Nanobody designs against a DUF1934 protein

The target is a DUF1934 domain-containing protein from unclassified Candidatus Epulonipiscium.

Target sequence: MDNIKLHIKEIQSYEDFQNETKYTVNAKMGKKDKTVFIRYEHEGIKVNIKVKNEKIEISQEENGISKNILIFIENKPWQYRLYTEVGNIDIKISTQKIEYSYEPLHLYLKYDVLMNEKKISTNEYHYNLDL

Starting nanobody, numbered sequentially like the target: QVQLVESGGRLVQTGGSLRLSCAASGDTLRVTLYGWFRQAPGKEREFVAAIIARGAATYYADSVAGRFTISRDNAKNTVALQMNSLKPEDTAIYYCAADGLGLFGLPNFYWGQGTQVTVSS

Modelled complex:
Amino acid sequence: MDNIKLHIKEIQSYEDFQNETKYTVNAKMGKKDKTVFIRYEHEGIKVNIKVKNEKIEISQEENGISKNILIFIENKPWQYRLYTEVGNIDIKISTQKIEYSYEPLHLYLKYDVLMNEKKISTNEYHYNLDL
Amino acid sequence: QVQLVESGGRLVQTGGSLRLSCAASGDTLRVTLYGWFRQAPGKEREFVAAIIARGAATYYADSVAGRFTISRDNAKNTVALQMNSLKPEDTAIYYCAADGLGLFGLPNFYWGQGTQVTVSS
């Protein structure tokens, strides 16, 4: 596992406005066989990313408790039930595009978030080595 | 980081109307969506309505579409739910919610403590 710095850009696009957030994290990166692992922490949440065979799995851990595992596969929707202290929320993630390279590390995700079968947003994540 | 306080819940007759209000405070600039959810005794919390925090798009559960209207006043940081043609099935604790957007765009809701709506026959 190598120590790296990642520049992360998040973009959320709604029908009539867009949010953009940028930040840098200290991450650990490793490769075993054809699977790449990236781990970092942001705002108290531990994020684990696994990249294999054009599939991206992302898991999150907060206060020692694992949360949802997100699956990103181009053009394949995935439904999630989010468990909260006060109830459950059903959403759907529909992946539009994945771009990935290992050397240099680059990861791009573009996907739609749907709630009650209606598209709420289109989200984009850019992961690049911090130069 | 976001605090929500609901008000306006009370007892009303079937066919009546009621307006709920939710005051938002704290780090509201990161909020992307406000919503109302409700929970009847012995049931799971269910989605009622949502409105984009900076825009006009609104969303409604089928069970309330055409009867309920969600609106927002950004100057006052308030969200309202106008409930018309109320039915006994609308009896529930109503919760205001704000999505501060979690990692990877997943909902990360902040919740109010709820306000009781009771619709009598």

All structures and binding outcomes here are computed predictions, with no experiment behind them.

The first design makes I52H in CDR2, where Ile52 lies against the target's Tyr14 and Phe17. Predicted binding is about the same. Histidine keeps the Tyr14 contact but lets go of Phe17, and the starting sequence remains the template.

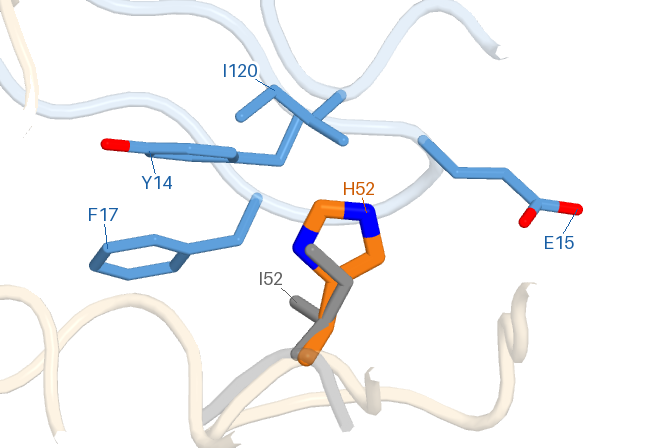
I52H near target Tyr14, Glu15 and Phe17, with the old side chain gray, the new one orange and the target blue. Each close-up shows one of several predicted models, with close polar atoms joined by dashes; only those that persist from model to model count as bonds in the text.

Next comes T32V/A57H. Thr32 in CDR1 hydrogen-bonds to target Tyr14, and Ala57 in CDR2 only grazes target Glu15. The pair is favored by the calculation and becomes the template. Val32 trades the hydrogen bond for nonpolar contact with Tyr14 and Phe17, while His57 rests on Glu15 and makes a backbone hydrogen bond to target Asp16. Either swap could be responsible.

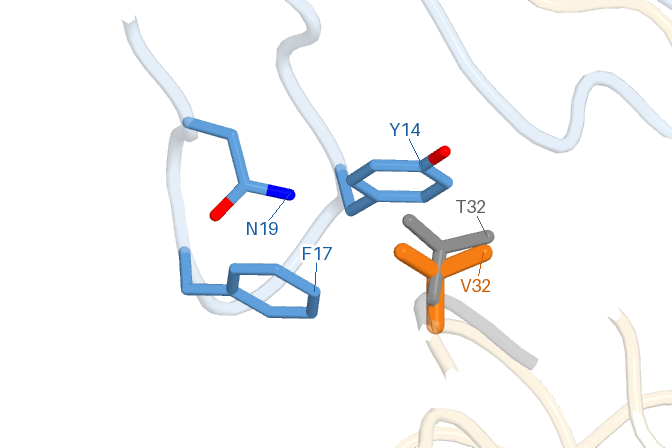
T32V with target Tyr14, Phe17 and Asn19.

L103I/G105N changes CDR3, where Leu103 meets target Ile45 and Gln60, and Gly105 sits just within reach of target Tyr111, Val113, Asn123 and Tyr125. The design comes out far behind in the prediction. Ile103 keeps the same partners, and Asn105 reaches target Gln12 and forms a backbone hydrogen bond to Tyr125, but the binder's Phe104 loses target Leu70. The loop may be displaced, though neither swap can be singled out.

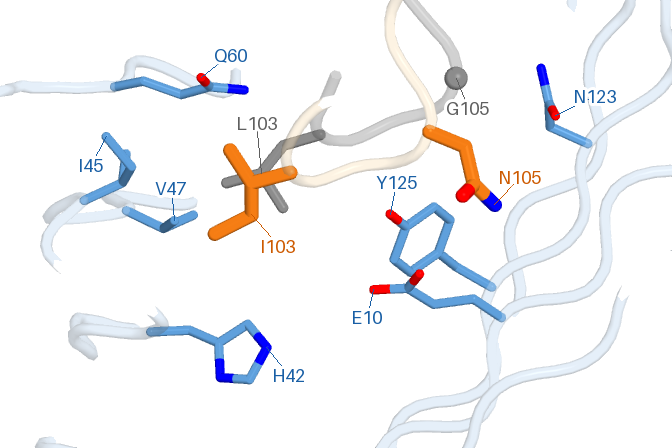
L103I/G105N with target Ile45, Gln60, Asn123 and Tyr125.

L33D replaces a CDR1 leucine that touches target Ile120. Predicted binding is much weaker, and the complex cannot be modelled reliably. A carboxylate beside this nonpolar side chain would probably shed water without finding a partner.

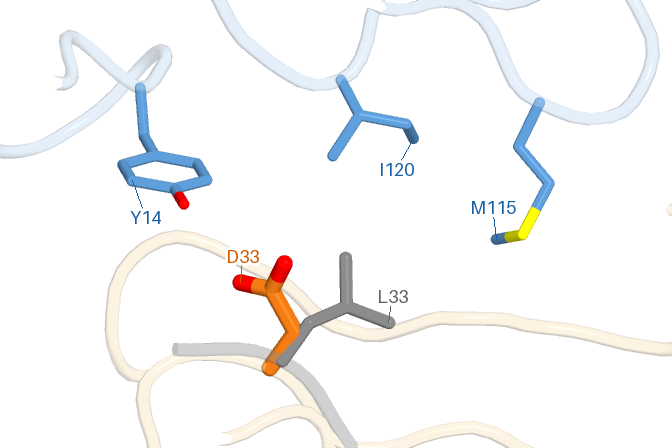
L33D laid onto the earlier design's pose, near target Tyr14, Met115 and Ile120.

G105W/L106W alters the lightly contacting CDR3 glycine and Leu106, which nestles against target Leu70 and Ile91. The calculation strongly disfavors it and finds no dependable binding arrangement. Adjacent tryptophans may simply be too bulky here.

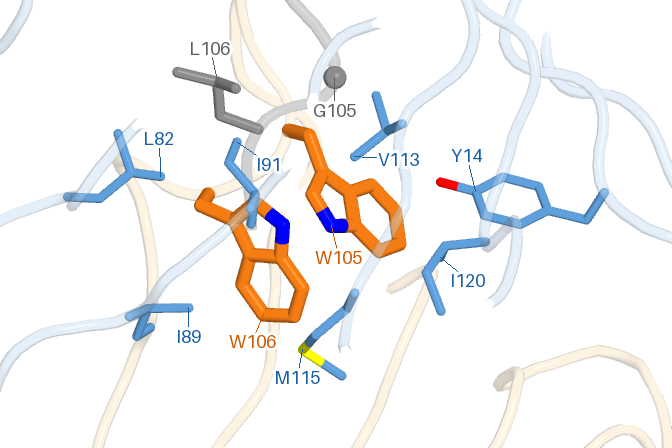
G105W/L106W with target Leu82, Ile91, Val113 and Met115.

L106R changes that same leucine alone, at its contact with target Leu70 and Ile91. This is predicted to weaken binding greatly. Arginine leaves both and lies against target Lys67, suggesting that a hydrophobic contact has been exchanged for an unhelpful meeting of like charges.

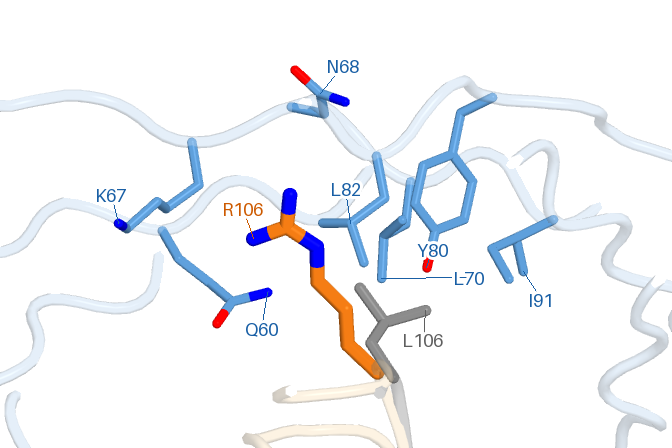
L106R with target Lys67, Leu70 and Ile91.

P107I swaps the CDR3 proline that sits against target Leu82 and Ile91. The design is inferior by the score. Isoleucine moves to target Val113 and Met115, and the binder's Leu106 loses Ile91, although Gly105 gains backbone hydrogen bonds. Proline's rigid ring may hold the loop in a shape that fits better.

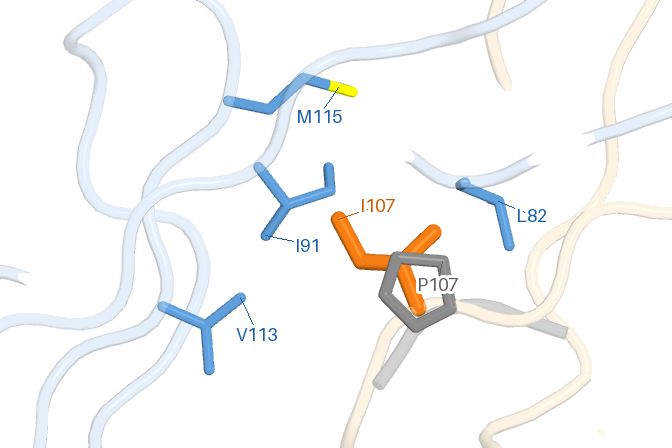
P107I with target Leu82, Ile91, Val113 and Met115.

L33F returns to the CDR1 leucine beside target Ile120. Predicted binding is weaker. Phenylalanine still touches Ile120, but the binder's Tyr59 loses both that residue and target Lys118. Together with the aspartate result, this suggests that position 33 needs a nonpolar side chain of moderate size.

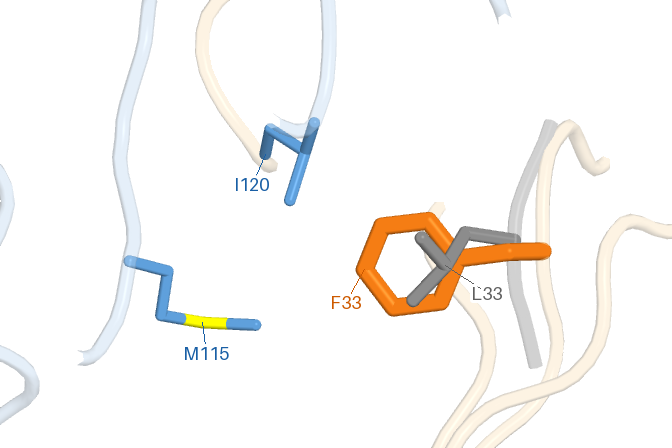
L33F with target Met115 and Ile120.

L103N replaces the CDR3 leucine touching target Ile45 and Gln60. It comes out ahead in the prediction and joins the template. Asparagine gives up Ile45 and hydrogen-bonds to Gln60. Pairing one amide with another plausibly suits this spot better than covering the glutamine with a hydrocarbon.

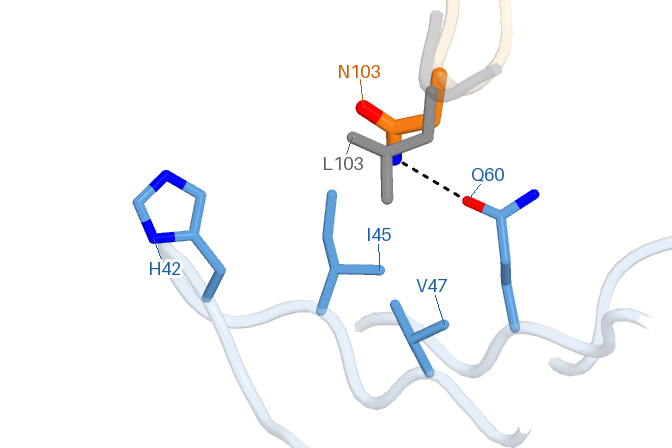
L103N with target His42, Ile45 and Gln60.

In Y59E, the residue changed is a CDR2 tyrosine spanning target Lys118 and Ile120. The swap is heavily disfavored by the calculation. Glutamate touches Lys118 without a modelled salt bridge and loses Ile120, while the binder's Ile52 slips off target Glu15 and Asp16. A nearby opposite charge apparently cannot replace the ring's broad surface.

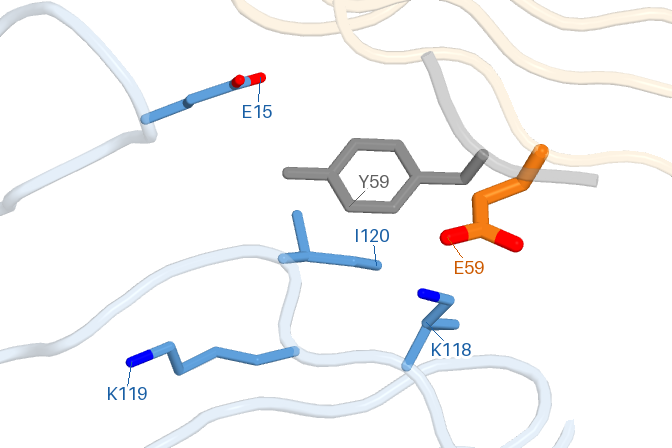
Y59E with target Lys118, Lys119 and Ile120.

G105V changes only the CDR3 glycine that skirts target Tyr111, Val113, Asn123 and Tyr125. Predicted binding is far weaker, with no trustworthy model of the complex. The loop may need glycine's backbone freedom, or lack room for a branched side chain.

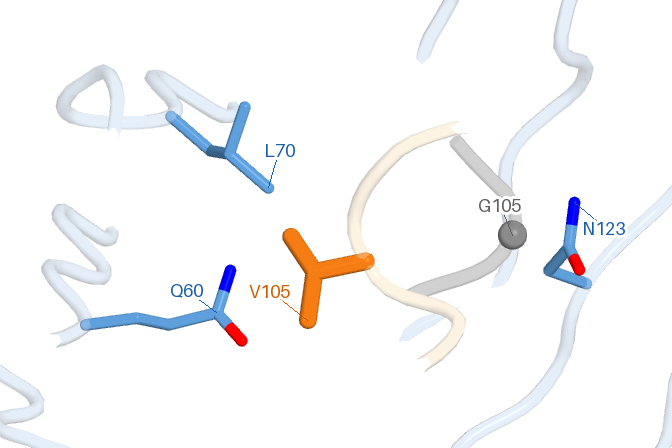
G105V laid onto the earlier design's pose, near target Gln60, Leu70 and Asn123.

I52L revisits the CDR2 isoleucine, which now contacts target Glu15, Asp16 and Phe17. The swap is predicted to strengthen binding and enters the template. Leucine keeps those partners and adds Tyr14. Branching farther from the backbone seems to let it span both aromatic rings, which histidine does not do.

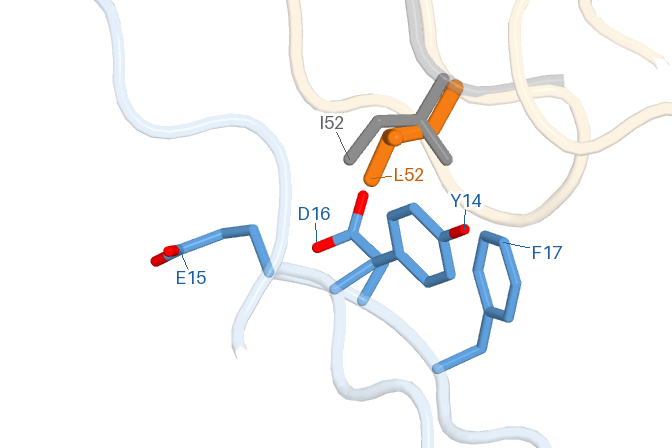
I52L with target Tyr14, Glu15, Asp16 and Phe17.

F104D replaces a CDR3 ring set among target Val47, Ile58, Gln60, Leu70 and Tyr125, at a position whose backbone hydrogen-bonds to target Tyr111 and Tyr125. The design falls far behind in the prediction. Aspartate only brushes Gln60 and Tyr125, and the binder's Asn103 loses its hydrogen bond. A short, charged side chain presumably leaves this largely hydrophobic pocket unfilled.

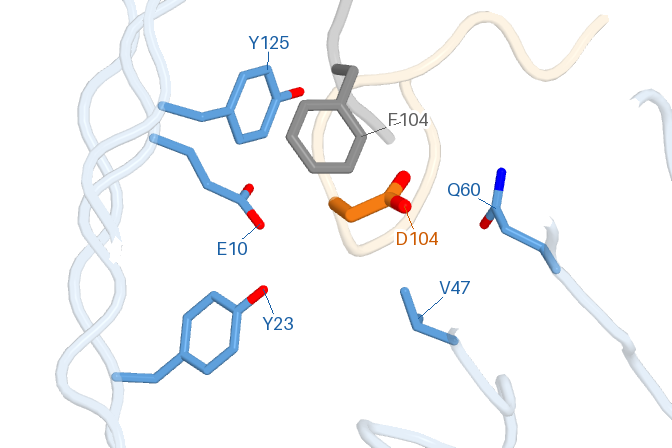
F104D with the old binder laid onto the new pose, near target Val47, Gln60 and Tyr125.

R54Y/G55N lies in CDR2. Arg54 leans on target Phe17 and hydrogen-bonds to target Asn19, while Gly55 is in faint contact with target Asp16. The design is much inferior by the score. Tyr54 keeps Phe17 and Asn55 hydrogen-bonds to Asp16, but the Asn19 bond disappears and the binder's Val32 and Leu52 lose Phe17 and Asp16, respectively. Either swap might unsettle the loop.

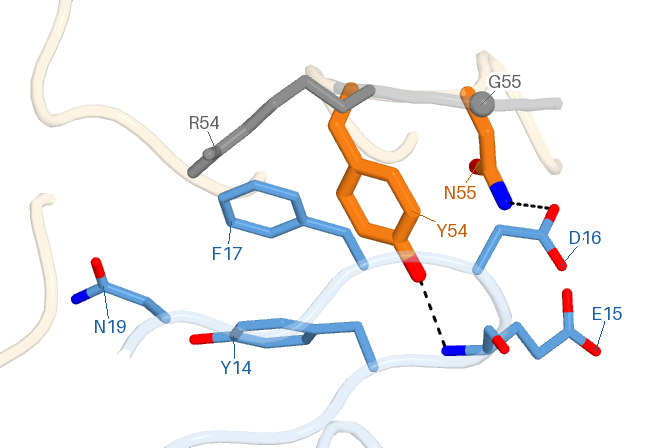
R54Y/G55N with target Asp16, Phe17 and Asn19.

G105M puts a flexible side chain on the CDR3 glycine near target Tyr111 and Tyr125. The calculation disfavors it by a wide margin. Methionine makes extensive contact, including with target Ile58, Leu70 and Phe72, but the binder's Phe104 loses Leu70 and its backbone bond to Tyr111. Methionine appears to compete for that pocket. Every replacement tried at 105 is consistent with a loop that fits best with no side chain there.

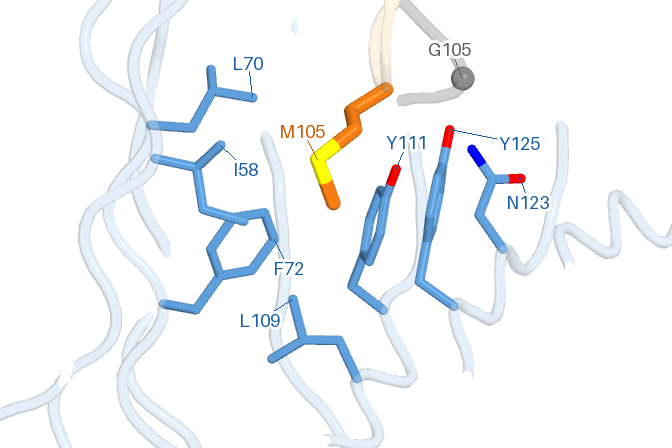
G105M with target Ile58, Leu70, Phe72, Tyr111 and Tyr125.

G55K changes only the CDR2 glycine at the fringe of target Asp16. Predicted binding is much weaker. Lysine touches Asp16 without a modelled salt bridge, the binder's Leu52 loses Asp16, and Arg54 no longer bonds to target Asn19. As with the design containing Asn55, losing glycine may distort the turn.

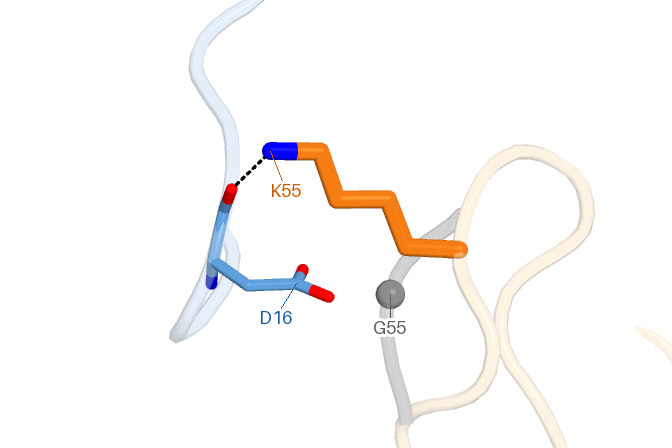
G55K with target Asp16.

R54T shortens the CDR2 arginine that engages target Phe17 and Asn19. This is predicted to weaken binding sharply. Threonine touches Phe17 and hydrogen-bonds to target Asp16, but the binder's Leu52 loses both residues and Ala56 loses its backbone bond to Asp16. Neither threonine nor tyrosine keeps the Asn19 bond, so arginine's reach and polar tip probably help seat the loop.

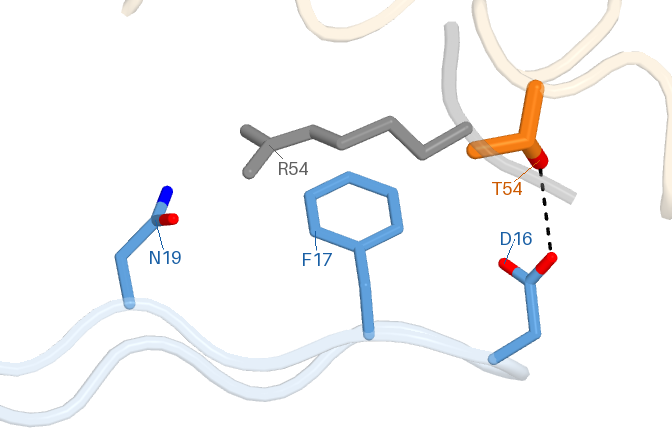
R54T with target Asp16, Phe17 and Asn19.

F109Y adds a hydroxyl to the CDR3 ring lying against target Ile89 and Met115. Predicted binding is essentially unchanged, and the template keeps phenylalanine. Tyrosine has the same partners, so the ring seems to be what matters.

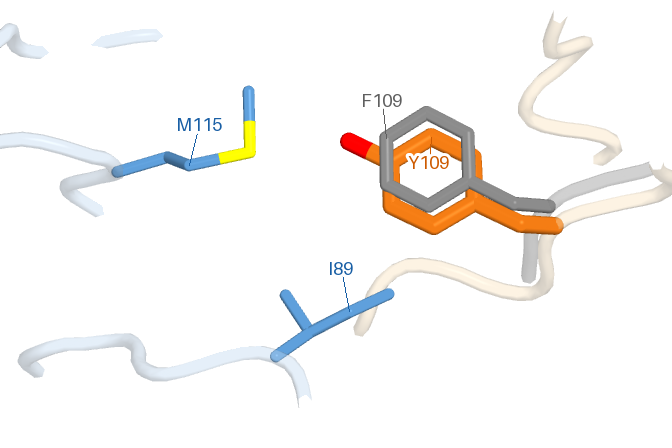
F109Y with target Ile89 and Met115.

The best design overall carries T32V/I52L/A57H/L103N. It comes out far ahead of the start in the prediction, and its interface is modelled with confidence.

Final sequence: QVQLVESGGRLVQTGGSLRLSCAASGDTLRVVLYGWFRQAPGKEREFVAAILARGAHTYYADSVAGRFTISRDNAKNTVALQMNSLKPEDTAIYYCAADGLGNFGLPNFYWGQGTQVTVSS

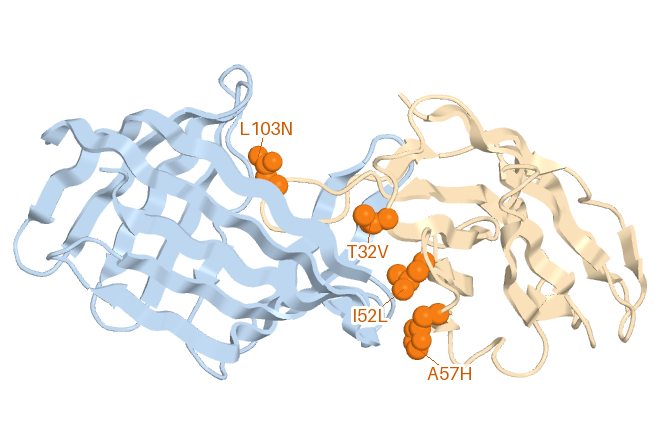
The final complex, with the target pale blue, the binder pale orange and the side chains that differ from the start as orange spheres.

The predictions favor a binder whose CDR3 fits the target's hydrophobic strand surface. That means an aromatic ring at 104 among target Val47, Ile58, Leu70 and Tyr125, a small amide at 103 for target Gln60, and glycine at 105. Leu106 and Pro107 cover target Leu70, Leu82 and Ile91, and either phenylalanine or tyrosine serves at 109. The binder's framework adds contacts, untested by swaps, through Phe37, Phe47, Arg45 and Trp111, with salt bridges from Glu44 to target Arg81 and Asp62 to target Lys118.

Around target Tyr14 to Asn19, the calculation favors leucine at binder position 52, arginine at 54 and glycine at 55, with Val32 and His57 supported only as a pair. Near target Ile120, it prefers the binder's Leu33 and Tyr59. It disfavors charges in place of the nonpolar or aromatic side chains at 33, 59, 104 and 106, extra bulk at 33, and side chains at either glycine, even when they add contacts of their own.